Researcher: The surface our minibinder covers is a patch of helices and neighbouring loops, with both nonpolar and charged side chains, on a glycosyltransferase from Spiribacter salinus.

The target sequence is MKRARLVILAKTPVPGRVKSRLAASVGASAAARRYQRMLAEVACVGAATASMDERVSVGVYFSPRRHPVLDRLSHRHGFTQHAQPLGDLGARLRWIAHRELVGMDALVIIGGDCVGLSPEHLHRAFDKLHEGEDVVLAPAGDGGYTLIGLRSSARQLFLGIPWGGPDVLRRTLRQANRAGLSLYLLPTATDLDDVADLKSWRRRVGANVAWRPRAIPAYDGN

The starting binder is MAMTKEEIRREVFKLWREFKRKGGDPYEVLKKLKKLAEEAKKIGDKGLVKAIAYYIRKVKRIIASQ

Modeller: The binder has three helices and initially meets the target through the first and third. All structures and outcomes here are computed, with predicted complexes judged at their interface, and nothing is measured.

Researcher: In binder helix 1, Arg9 hydrogen-bonds to the target's Met52 backbone and lies against Met52 and His123. What does Arg9Asn do?

Modeller: Predicted affinity falls sharply from the start, and the binder cannot be placed reliably. Asparagine is probably too short to make those contacts.

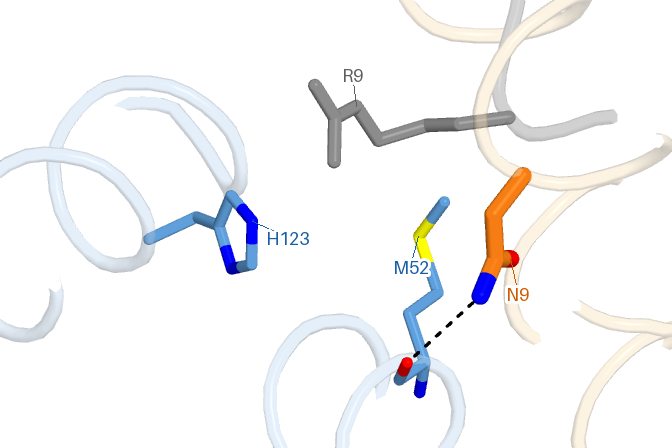
Arg9Asn beside target Met52 and His123, with the old side chain gray, the new one orange and target residues blue. Only one of the repeated predictions is pictured each time, with dashes for its possible hydrogen bonds; the text follows the consensus of the predictions, so the two can differ.

Researcher: Leu48, in helix 3, only grazes target Ser51 and Met52. What about Leu48Met?

Modeller: It is predicted to be beneficial and becomes the current lead. Met48 settles against target Met52, perhaps because its flexible, unbranched chain reaches further. The binder shifts, bringing its Lys5 and Val12 onto Met52 too, while its Tyr54 leaves target Cys44 and Ala48.

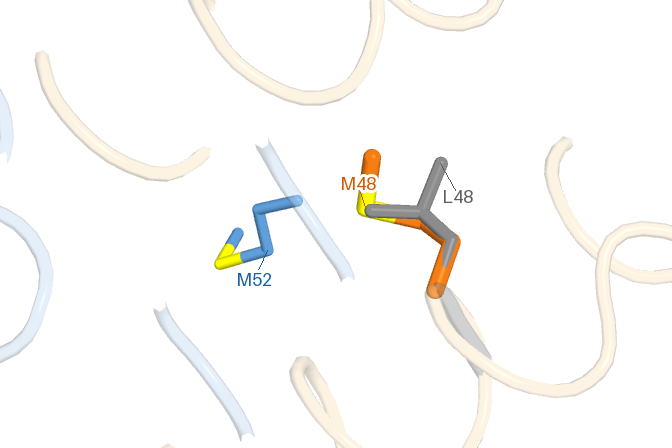
Leu48Met near target Met52, with the old binder superimposed on the new pose.

Researcher: Lys58, in helix 3, now forms salt bridges with target Glu41 and Asp193. And Lys58Glu?

Modeller: That is predicted to destabilize the complex greatly. Glu58 puts negative charge beside Glu41, likely replacing attraction with repulsion. The binder moves, and its Arg9, Trp16 and Phe19 lose contacts.

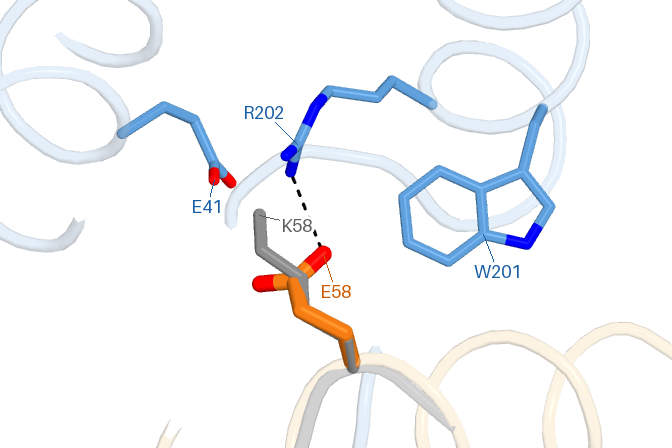
Lys58Glu with target Glu41, Trp201 and Arg202, the old binder superimposed on the new pose.

Researcher: Gly47, also in helix 3, just brushes target Ser51. How does Gly47Lys fare?

Modeller: It comes out ahead in the prediction and joins Met48 in the current lead. Lys47 rests against Ser51, and lysine generally suits a helix better than glycine, so either effect could help. As the pose adjusts, binder Arg9 hydrogen-bonds to target His123, and binder Trp16 and Lys20 engage target Asp191, though some helix 3 contacts go.

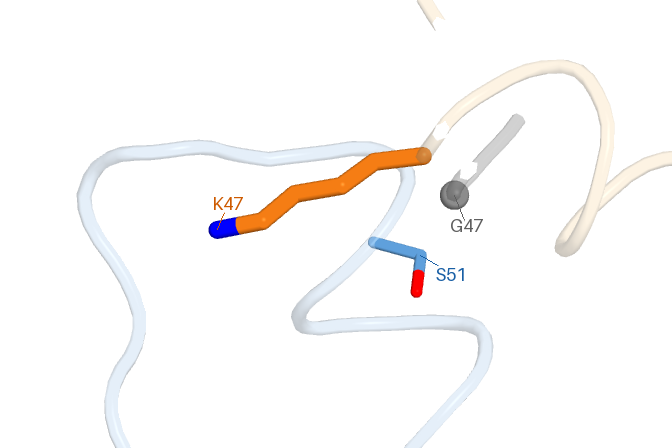
Gly47Lys next to target Ser51.

Researcher: Phe13, in helix 1, lies across target Met52, Pro119, Glu120 and His123. What happens with Phe13Asn?

Modeller: Predicted affinity rises, and the current lead now carries Asn13 as well. It stays against Glu120 and His123 and hydrogen-bonds to His123, suggesting that a compact amide suits this partly polar spot. Binder Arg9 gives up its own bond to His123 and meets target Asp53, while the Trp16 and Lys20 links to Asp191 disappear.

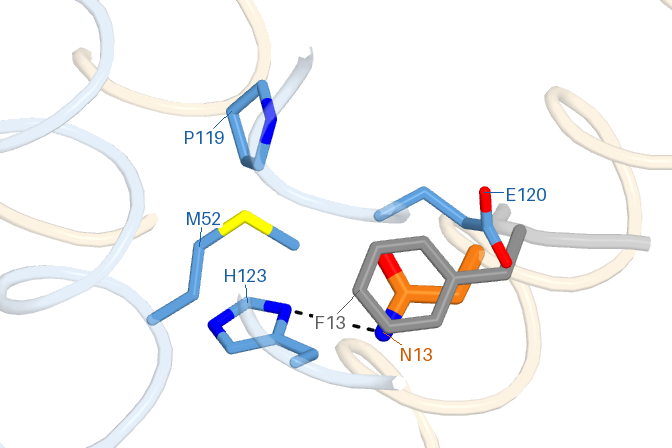
Phe13Asn among target Met52, Pro119, Glu120 and His123.

Researcher: With Asn13 bonded to target His123, what does Asn13Thr give?

Modeller: It is predicted to be strongly deleterious, with no dependable binding geometry. Being small and polar seems insufficient. Threonine's hydroxyl may not reach His123, and its branching is awkward in a helix.

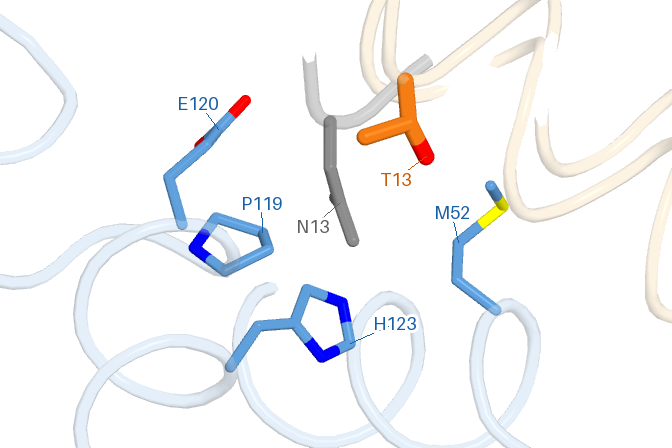
Asn13Thr among target Met52, Pro119, Glu120 and His123.

Researcher: Lys20, in helix 1, hydrogen-bonds to the target's Thr190 backbone, touches Leu192, and bonds through its own backbone to Trp201. What about Lys20Met?

Modeller: This variant comes out far behind in the prediction. Met20 touches all these residues and keeps the Trp201 bond, but has no amino group to bond with Thr190, which may be the cost. Binder Arg9 and Asn13 also lose hydrogen bonds, despite gains in helix 3.

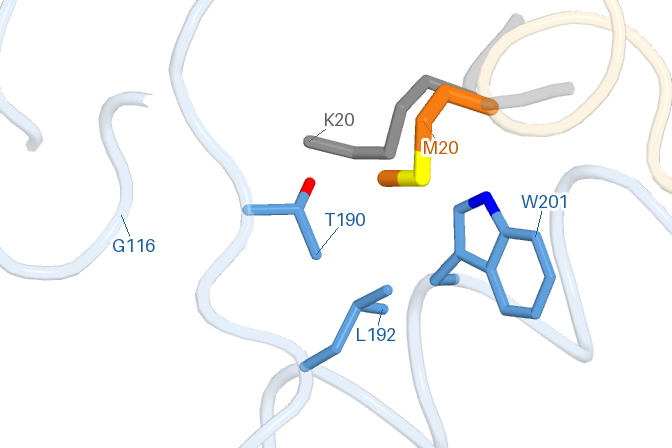
Lys20Met with target Gly116, Thr190, Leu192 and Trp201.

Researcher: Lys50, in helix 3, has no consistent contact with the target. And Lys50Phe?

Modeller: Predicted affinity falls steeply, and the binder's placement becomes uncertain. The contacts do not explain why.

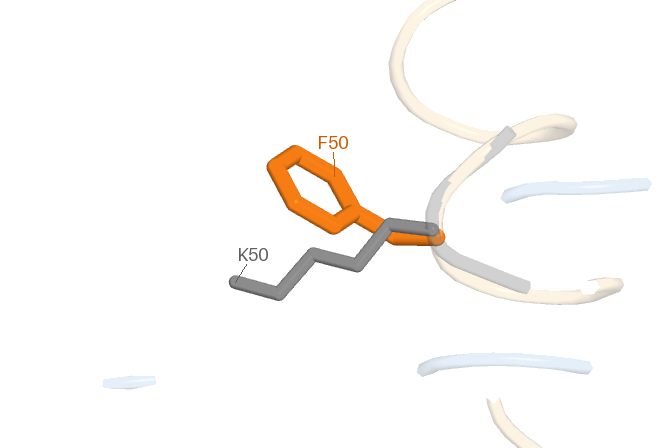
Lys50Phe superimposed on the earlier design's pose, with no target residue close enough to draw.

Researcher: Back at Asn13, against target Glu120 and His123, how does Asn13Tyr do?

Modeller: It is predicted to diminish binding greatly. Tyr13 covers Met52, Pro119, Glu120 and His123, as phenylalanine did, and the binder's links to Asp191 return, but position 13 no longer hydrogen-bonds to His123. Asparagine's fit apparently matters more than coverage.

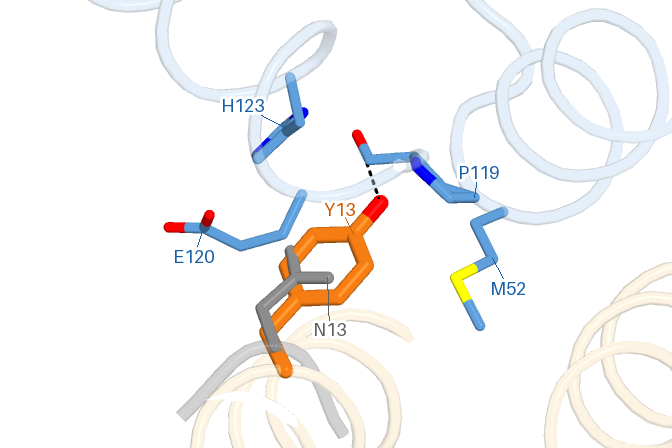
Asn13Tyr among target Met52, Pro119, Glu120 and His123.

Researcher: Lys20Arg keeps the charge of the residue that holds target Thr190, Leu192 and Trp201. What follows?

Modeller: The mutation is predicted to destabilize the complex severely. Arg20 forms a salt bridge with target Glu120 and a hydrogen bond with His121, losing lysine's bonds to Thr190 and Trp201. The binder shifts, and its Pro26 leaves target Trp211. Together with the methionine result, this suggests the site needs both lysine's shape and its amino group.

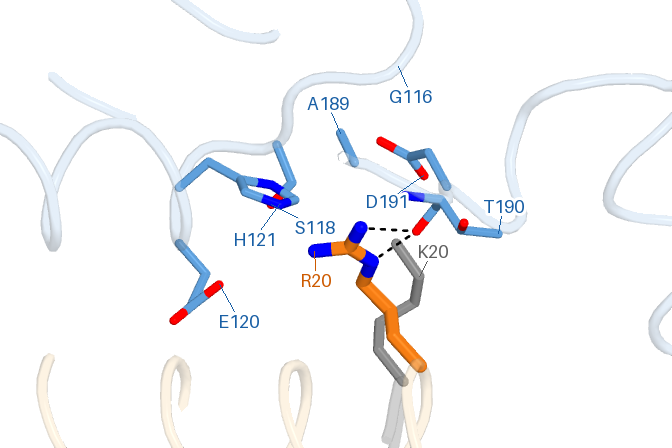
Lys20Arg with nearby target residues, including Glu120, His121 and Thr190.

Researcher: Ser65, at the end of helix 3, hydrogen-bonds to target Arg202. What does Ser65Ala change?

Modeller: It is predicted to be neutral, so the current lead keeps serine. Ala65 only skims target Leu198 and Arg202. The hydrogen bond may be worth little, or alanine's preference for helices may offset its loss.

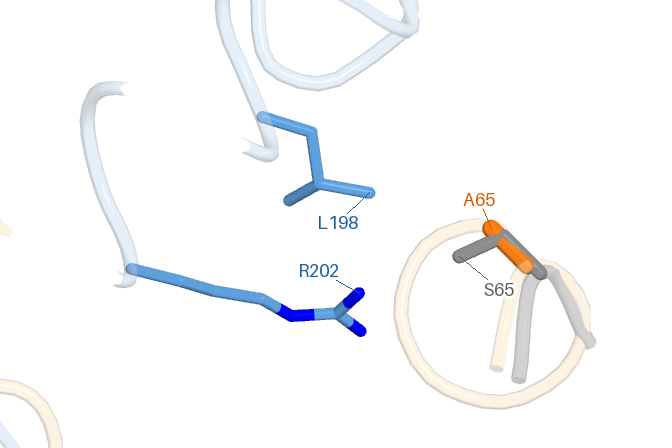
Ser65Ala beside target Leu198 and Arg202.

Researcher: Nearby, binder Ile63 makes no lasting target contact. What about Ile63Trp?

Modeller: Predicted affinity falls a long way, and no trustworthy pose emerges. Lost contacts cannot account for it, though the large ring might disturb the binder's own packing.

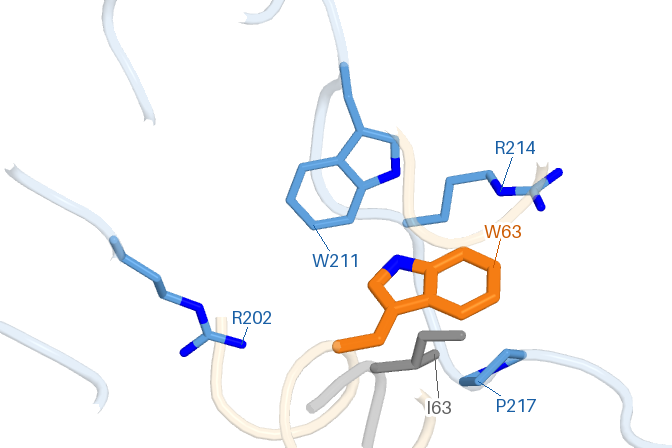
Ile63Trp superimposed on the earlier design's pose, near target Arg202, Trp211, Arg214 and Pro217.

Researcher: Its neighbour Ile62 nestles against target Leu192 and Leu198, with a backbone hydrogen bond to Arg202. And Ile62Trp?

Modeller: That is predicted to be highly deleterious, leaving the arrangement of the complex unresolved. The leucines offer a nonpolar seat that probably fits isoleucine but is too tight for tryptophan.

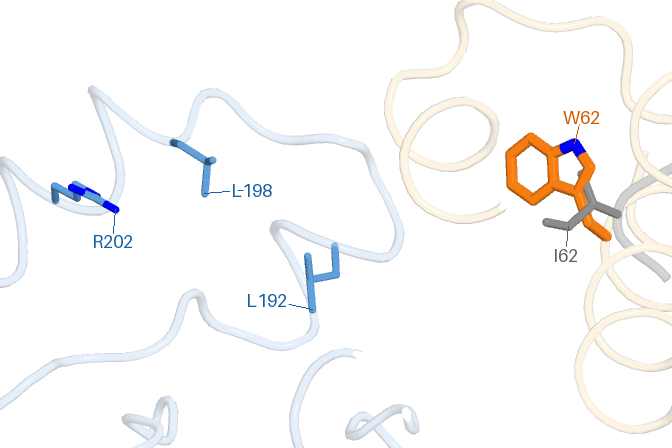
Ile62Trp with target Leu192, Leu198 and Arg202.

Researcher: Binder Met48 rests on target Met52. How does the reversal, Met48Leu, fare in the current lead?

Modeller: It comes out well behind in the prediction, without a reliable pose. This agrees with the earlier comparison and suggests that methionine's reach still matters with Lys47 and Asn13 present.

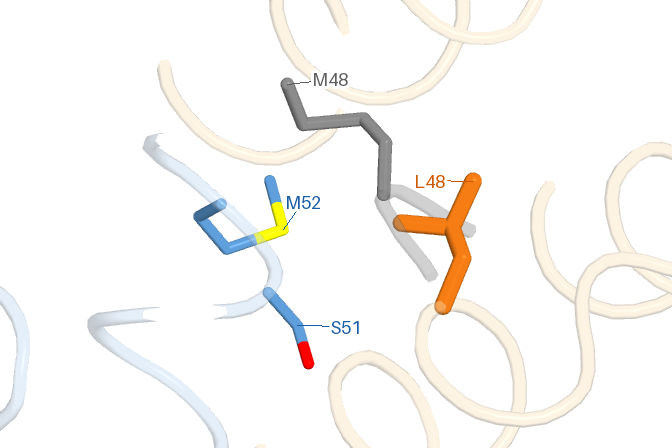
Met48Leu beside target Ser51 and Met52.

Researcher: Binder Lys41, in helix 2, makes only glancing contact with target Asn222. What does Lys41Val do?

Modeller: It is predicted to diminish binding sharply, and the docking becomes uncertain. So faint a contact hardly explains that, although valine's poor fit in helices might contribute.

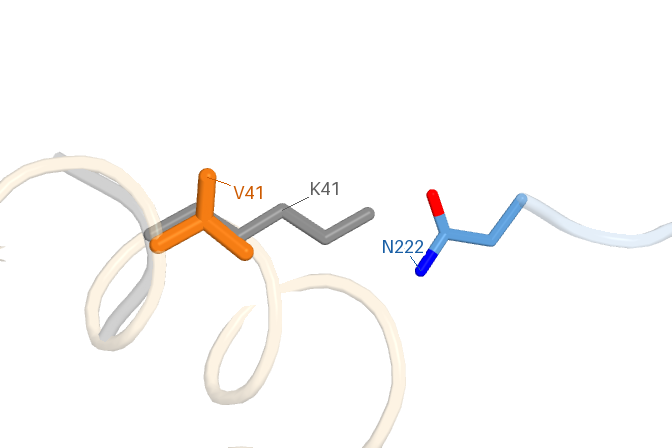
Lys41Val superimposed on the earlier design's pose, near target Asn222.

Researcher: Phe19, in helix 1, leans on target Trp201. What happens with Phe19Tyr?

Modeller: Predicted affinity falls heavily. Tyr19 has no steady partner on the target, and the shifted binder loses Lys20's contacts with Leu192 and Trp201 and Pro26's with Trp211. The added hydroxyl may be hard to accommodate in this nonpolar contact.

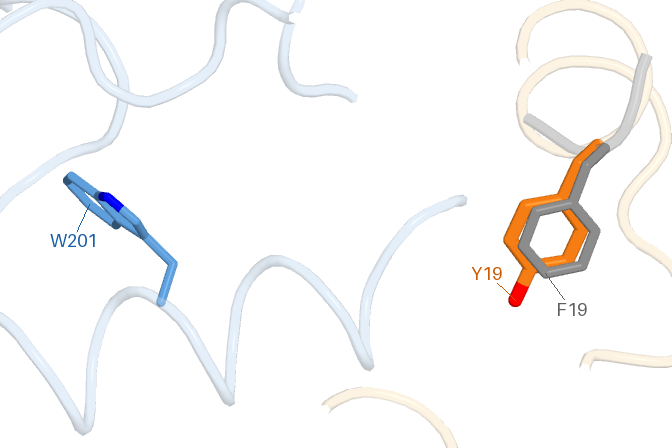
Phe19Tyr beside target Trp201.

Researcher: Lys58 still pairs with target Glu41 and Asp193. What about Lys58Gln?

Modeller: It is predicted to destabilize the complex substantially, and the binder finds no convincing position. Glutamine carries no repelling charge, so losing the positive charge seems costly in itself.

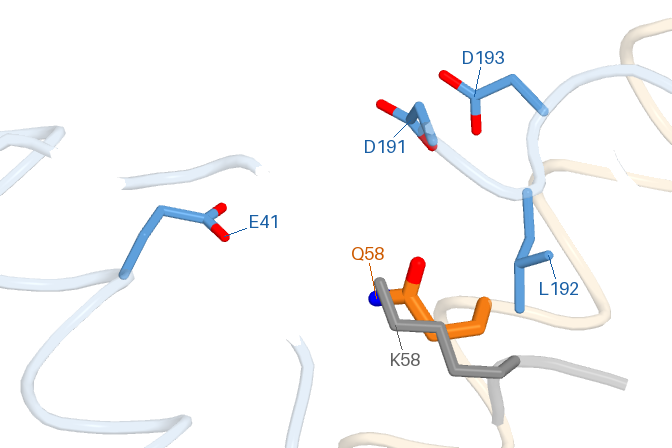
Lys58Gln with target Glu41, Asp191, Leu192 and Asp193.

Researcher: Which design is best overall?

Modeller: Phe13Asn/Gly47Lys/Leu48Met comes out far ahead of the start in the prediction, with a confidently modelled interface.

Its sequence is MAMTKEEIRREVNKLWREFKRKGGDPYEVLKKLKKLAEEAKKIGDKKMVKAIAYYIRKVKRIIASQ

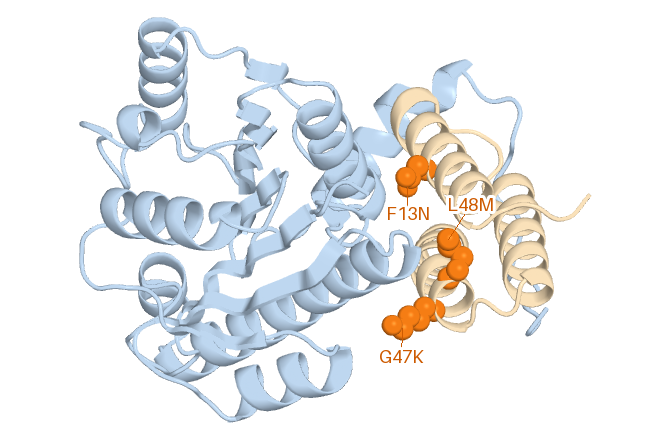
The final complex, with the target pale blue, the binder pale orange and the side chains that differ from the start as orange spheres.

Researcher: So what does this target want from a binder?

Modeller: Around target Ser51, Met52 and His123, the predictions favor long side chains at binder Arg9, Lys47 and Met48, with the compact amide of Asn13 bonding to His123. They favor a positive Lys58 between the target's acidic Glu41 and Asp193, and specifically lysine at binder position 20, by the Thr190 backbone. The target's nonpolar Trp201, Leu192 and Leu198 are best met by binder Phe19 and Ile62, while position 65 accepts serine or alanine.

The predictions argue against shortening Arg9, removing or reversing the charge of Lys58, putting threonine or an aromatic ring at position 13, and enlarging Phe19 or Ile62. They also disfavor valine at 41, phenylalanine at 50 and tryptophan at 63, so a binder position with little target contact is not necessarily free to change.